# A minibinder on the strands of a bacterial cupin

The starting design was an 83-residue minibinder that lay across the β-strands of a bacterial cupin domain-containing protein, touching them with two helices and a loop. All structures and binding effects described here were predicted from modelled interfaces, not measured.

Target sequence: MQDSFIKLTDFDKSAIYLTDYSGFSEWERHPAGDELVHVIEGETTLVLLNDGIESKNKLLSGEFLVVPQGVWHRFESPKGLKVLTITPPPTEHSIIKPG

Starting binder sequence: SPALDFIKQYVRFLFEIVKAGREAMEREGITEDAGQFDLVPAPPGEVELKPKGYPTIKVRFPEISIRELHERLKAALAEVVAQ

Helix 1 of the binder laid Val11, Leu14, Phe15 and Val18 on a hydrophobic surface formed by the target's Phe11, Ile16, Leu36, Phe64, Val66 and Ile86, while its Tyr10 hydrogen-bonded to target His38. In the loop, binder Phe37 and Leu39 made backbone hydrogen bonds with target Phe64 and Gly62. From helix 2, Leu77 rested on target Leu18 and Ile40. Each variant was built on, and compared with, the best design so far, called the template.

## The face of helix 1

Following I7W and H70L, the binder was predicted to bind much more weakly. Binder Ile7 had packed on target Ile16. The larger tryptophan lay against target Leu8 and Leu84 instead, and binder Leu4 lost its hold on target Leu8 and Thr9. In helix 2, leucine gave up the faint contacts of binder His70. The indole may have crowded the start of helix 1, although the two mutations could not be separated.

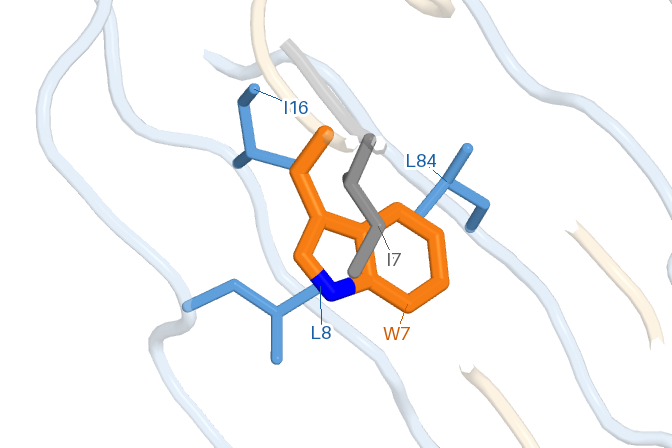
I7W beside target Leu8, Ile16 and Leu84, with the old side chain gray, the new one orange and target residues blue. The close-ups each come from a single predicted structure, whose polar contacts are dashed; the text follows the consensus of the predictions, so the two can differ.

In the V11E, L14Y and K52R variant, the binder's modelled hold was far weaker. Glutamate kept only target Ile86 of Val11's partners, and tyrosine kept only target Leu36 of Leu14's. In the loop, arginine lost the hydrogen bonds from binder Lys52 to target Asn57 and the backbone of Lys56. A carboxylate is costly to bury among hydrocarbon side chains, which probably contributed.

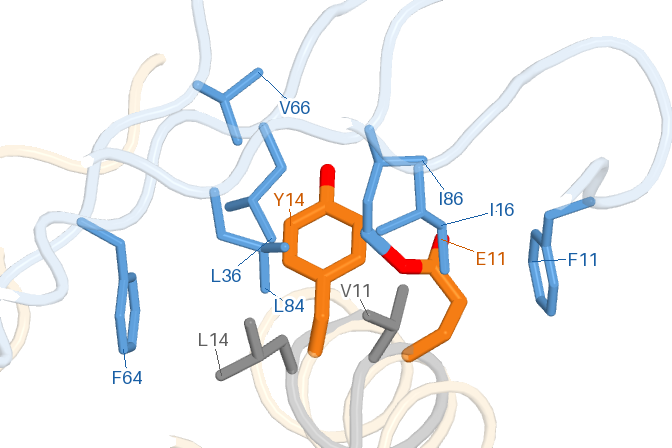
V11E and L14Y with target Phe11, Ile16, Leu36, Phe64 and Ile86.

For variant Y10P and R12M, predicted affinity was much lower than the template's. Proline removed binder Tyr10's hydrogen bond and packing with target His38, and methionine only grazed target Phe11, on which Arg12 had rested. Lacking a backbone NH, proline may also have disturbed helix 1. The starting design remained the template.

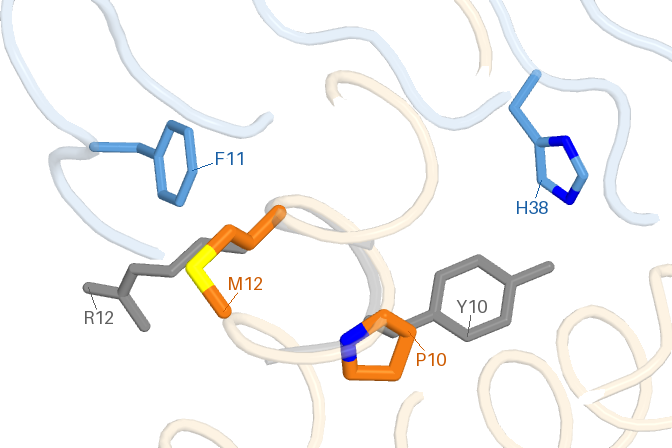
Y10P and R12M with target His38 and Phe11.

## The loop and helix 2

Once Q36A and L73F were introduced, the design became a tighter binder in the prediction. In helix 2, Leu73 had only brushed the target, whereas phenylalanine packed on target Ile40 and Leu84. In the loop, alanine surrendered Gln36's hydrogen bonds to target Glu63 and the backbone of Lys58. The aromatic ring's longer reach into a hydrophobic patch was a plausible source of the gain, but neither mutation was tested alone. Both were carried forward in the new template.

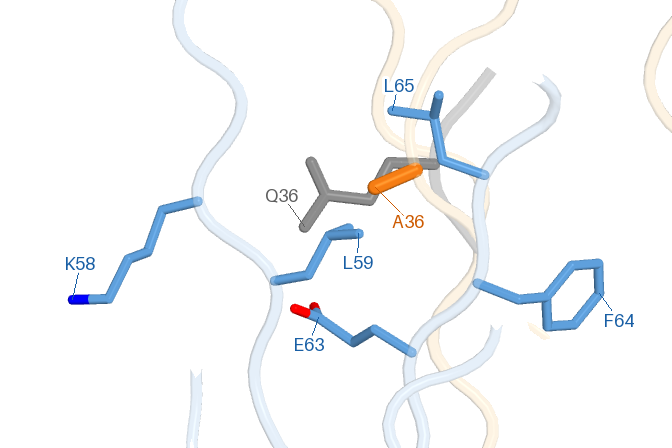
Q36A near target Lys58, Leu59, Glu63, Phe64 and Leu65.

P62E, H70F and A76S together appeared to impair predicted binding severely. Phenylalanine packed on target His38, Ile40, Ser61 and Gly62, where binder His70 had made only glancing contact. Binder positions 62 and 76 had no steady contact before or after. However, binder Leu39 lost its backbone bond to target Gly62, and binder Lys50 lost a salt bridge to target Glu63. The added packing seemingly could not offset changes elsewhere.

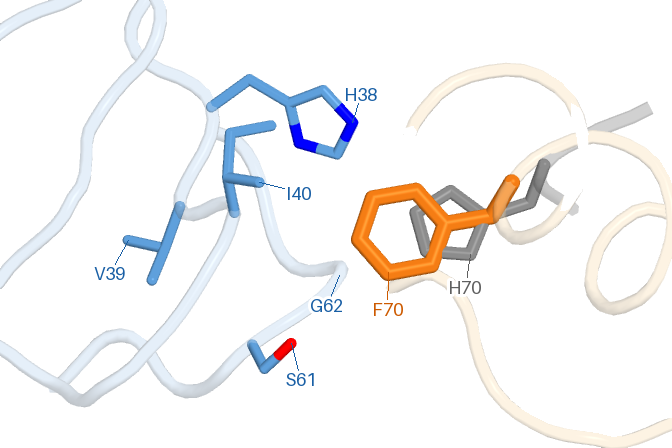
H70F with target His38, Val39, Ile40, Ser61 and Gly62.

Following the loop mutations A34M, L39R and K52F, computed binding was much weaker. Arginine formed a salt bridge with target Glu63, and phenylalanine exchanged a hydrogen bond for packing on target Leu48 and Asn57. Methionine, like the alanine before it, only skimmed the surface. Meanwhile, binder positions 37 and 39 both lost their backbone bonds and their packing on target Phe64. The new side-chain contacts were probably poor compensation for that pairing.

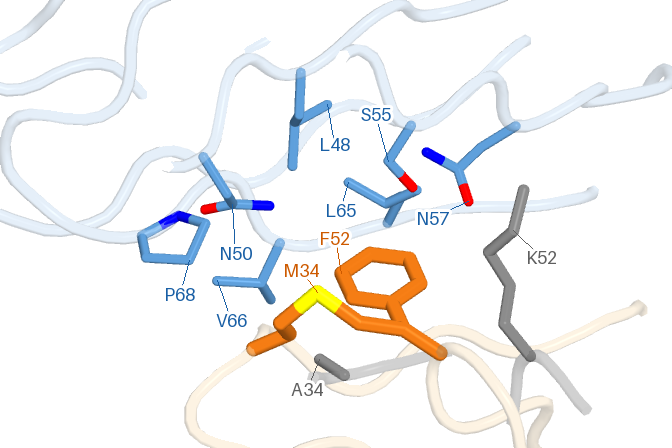
A34M and K52F with target Leu48, Ser55, Asn57, Leu65 and Pro68.

## The margins of the interface

In the A42G and E46F variant, the binder's predicted hold was weaker. Neither position, in the loop and the following strand, touched the target steadily before or after. Even so, binder Leu39 lost its backbone bond, binder Val18 left target Val66, and binder Arg22 lost a salt bridge to target Asp34. A few contacts formed elsewhere, and any effect of the mutations was presumably indirect.

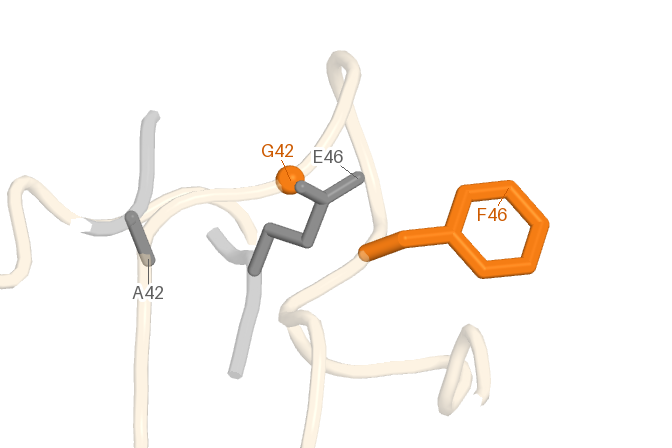
A42G and E46F, with the old binder overlaid on the new pose and no target residue near enough to draw.

For variant E26R, G35V and P41G, predicted affinity was higher than the template's. Position 26 in helix 1 and position 41 in the loop stayed clear of the target, and valine brushed target Phe64 and Leu65 as glycine had. Binder Lys74 gained packing on target Ile40, while Lys50 lost its salt bridge. These contacts did not readily explain the improvement. All three mutations entered the template.

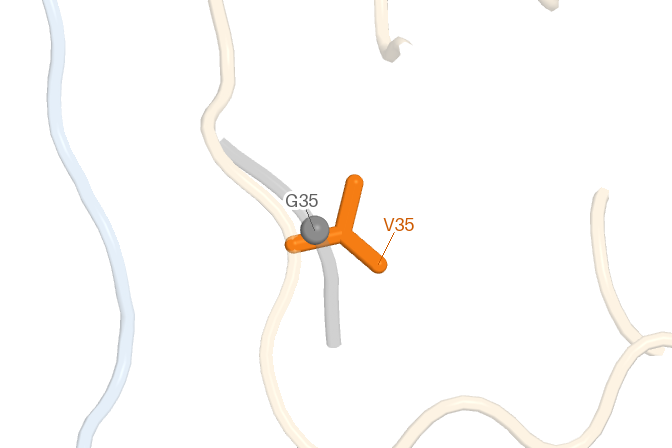
G35V, with no target residue close enough to be shown.

Once A36F, A42G and Y54A were introduced, the design became a weaker binder in the model. Phenylalanine spread over target Asn57, Lys58, Leu59 and Leu65, far beyond alanine's light touch, but neighbouring binder Ala34 stopped packing on target Leu65. The other two loop positions made no steady contact. Because A42G had also been in an earlier weaker variant, the large ring could not be blamed alone.

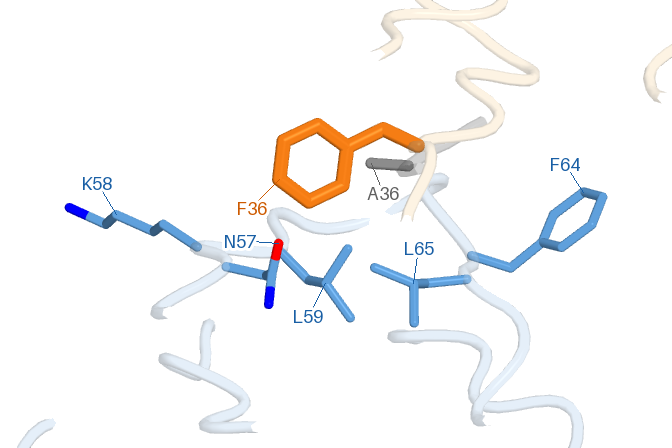
A36F with target Asn57, Lys58, Leu59, Phe64 and Leu65.

## The backbone pairing and its surroundings

F37P with A42G appeared to impair modelled binding greatly. Proline still packed on target Phe64, but the backbone bond made by binder Phe37 disappeared, as did that of Leu39. Binder position 42 again stayed off the surface. Proline cannot donate a backbone hydrogen bond and restricts the chain's shape, so it probably suited this strand-like pairing poorly.

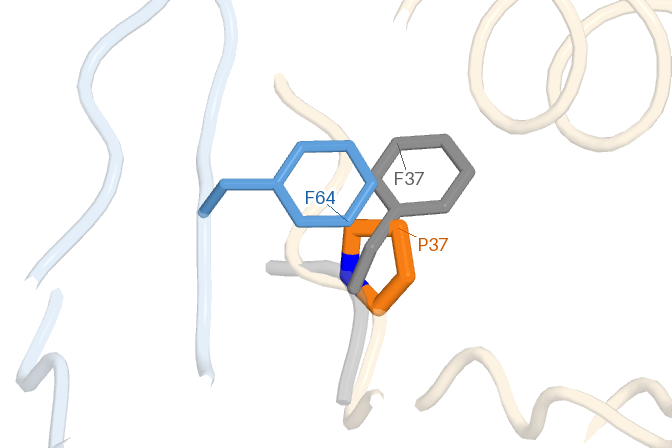
F37P against target Phe64.

Following F15L, F37M and H70E, the binder was expected to bind much more weakly. Methionine preserved Phe37's backbone bond and packing. In helix 1, the smaller leucine retained target Phe11 and Leu36 but fell short of Ile86, and glutamate lost the faint contacts of binder His70. Binder Leu39 and Val40 also lost their contacts with target Gly62. Thinner hydrophobic packing and a loosened loop may both have counted.

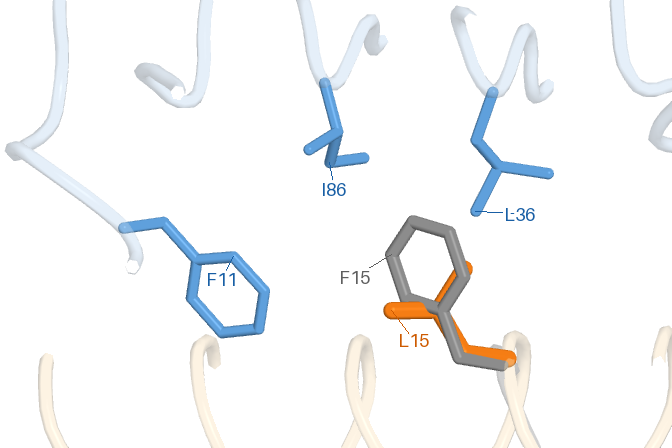
F15L with target Phe11, Leu36 and Ile86.

In the P43V, Y54A and H70F variant, the predicted hold was essentially unchanged. Phenylalanine again packed on target His38, Ile40 and Gly62, the two loop positions stayed out of contact, and binder Lys50 regained its salt bridge. This time Leu39 kept its backbone bond. The result suggested that H70F and Y54A could be tolerated and were not the sole causes of the earlier losses. The template was retained.

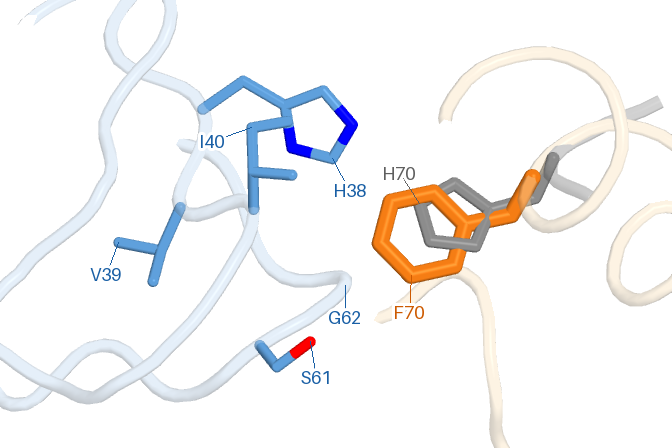
H70F near target His38, Val39, Ile40, Ser61 and Gly62.

For variant L39R, H70R and A75E, computed affinity was lower than the template's. Arginine at binder position 39 again lost leucine's backbone bond and packing on target Phe64, and this time only grazed target Glu63. In helix 2, binder Arg70 packed on target Gly62, position 75 stayed clear, and Leu77 traded target Ile40 for Leu8. Both L39R variants thus suggested that leucine seated the loop better.

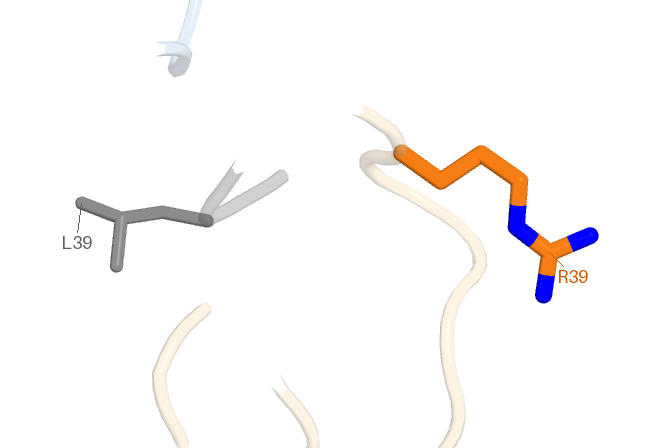
L39R, with the old binder superimposed on the new pose and no target residue within drawing range.

## Around the target's His38

Once K8R, Y10K and K52M were introduced, the design became a weaker predicted binder. Arginine gained a hydrogen bond to target Thr9 but lost Lys8's packing on target Phe11. Lysine scarcely reached target His38, which binder Tyr10 had held, and methionine could not replace Lys52's hydrogen bonds to target Ser55 and Lys56. As with Y10P, losing a ring that both packs and hydrogen-bonds may have mattered.

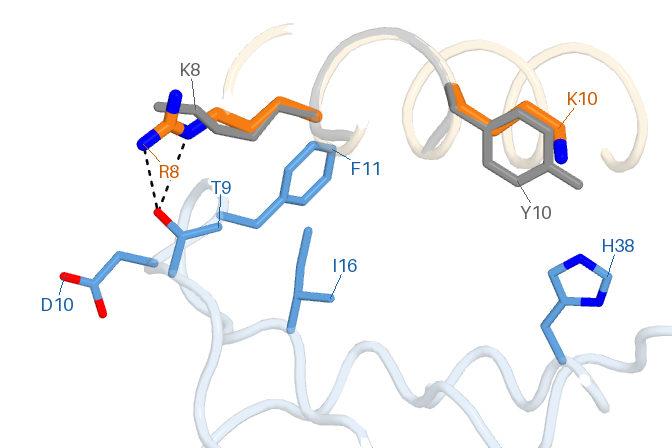
K8R and Y10K with target Thr9, Asp10, Phe11, Ile16 and His38.

D38N, F73Y and V80L appeared to impair predicted binding sharply. Asparagine removed the like-charge pairing of binder Asp38 with target Glu63 while keeping its packing, and position 80 in helix 2 still only brushed target Leu8. Tyrosine gained a hydrogen bond to target His38 but lost Phe73's contact with target Leu84, and binder Leu77 left target Leu18. Accommodating the hydroxyl may have shifted helix 2 off its hydrophobic patch.

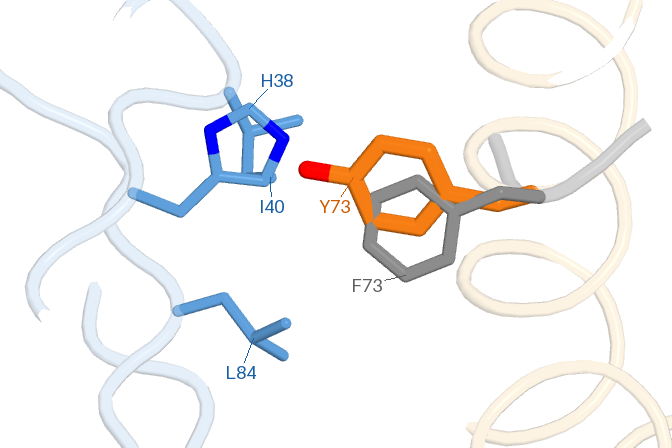
F73Y with target His38, Ile40 and Leu84.

Following I17T, F37K and F73I, modelled binding was much weaker. In helix 1, threonine still packed on target Phe64. Lysine left that residue, losing Phe37's backbone bond, and turned to target Leu59 and the backbone of Lys58. Isoleucine at binder position 73 made no steady contact, which echoed the short reach of the original leucine. Losing either aromatic anchor could have contributed.

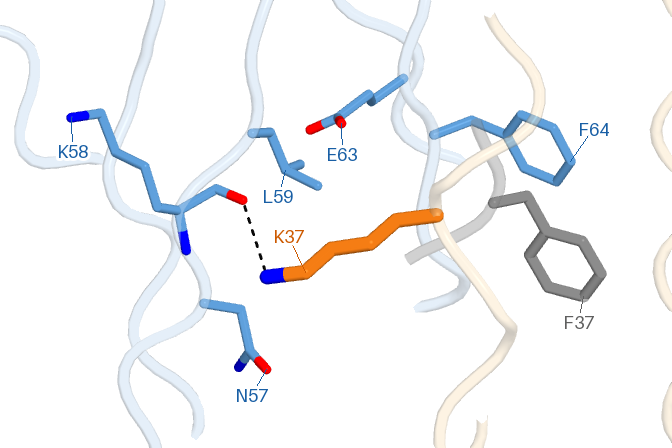
F37K with target Asn57, Lys58, Leu59, Glu63 and Phe64.

## The resulting complex

The best design carried E26R, G35V, Q36A, P41G and L73F. It was predicted to bind more strongly than the starting design, and its interface was modelled with confidence.

Final binder sequence: SPALDFIKQYVRFLFEIVKAGREAMRREGITEDAVAFDLVGAPPGEVELKPKGYPTIKVRFPEISIRELHERFKAALAEVVAQ

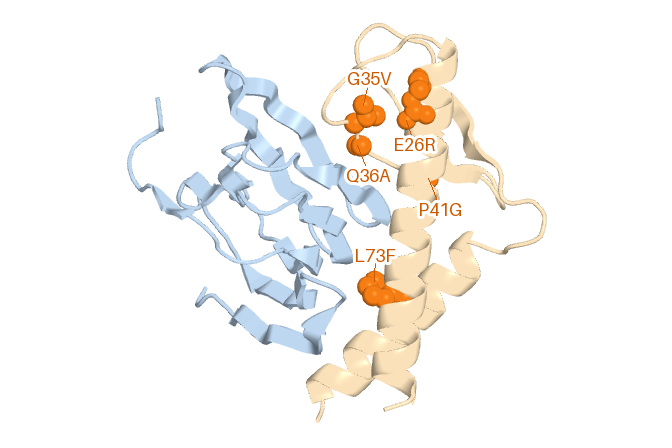
The whole final complex, with the target pale blue, the binder pale orange and the mutated side chains as orange spheres.

## What the target wants from a binder

Mutations always came in groups, so individual preferences remained inferences. The predictions favored nonpolar side chains at binder positions 11, 14, 15 and 18, covering the target's surface from Phe11 to Phe64, with tyrosine at position 10 against target His38. They favored Phe37 and Leu39 in the loop, packed on target Phe64 with both backbone bonds intact, and a hydrogen-bonding lysine at position 52. In helix 2 they favored phenylalanine at position 73, reaching target Ile40 and Leu84, beside Leu77.

They disfavored variants with proline at binder positions 10 or 37, charge at 11, 37 or 39, tryptophan at 7, or tyrosine or isoleucine at 73. Extra packing or salt bridges at the rim brought no predicted gain when the backbone pairing was lost.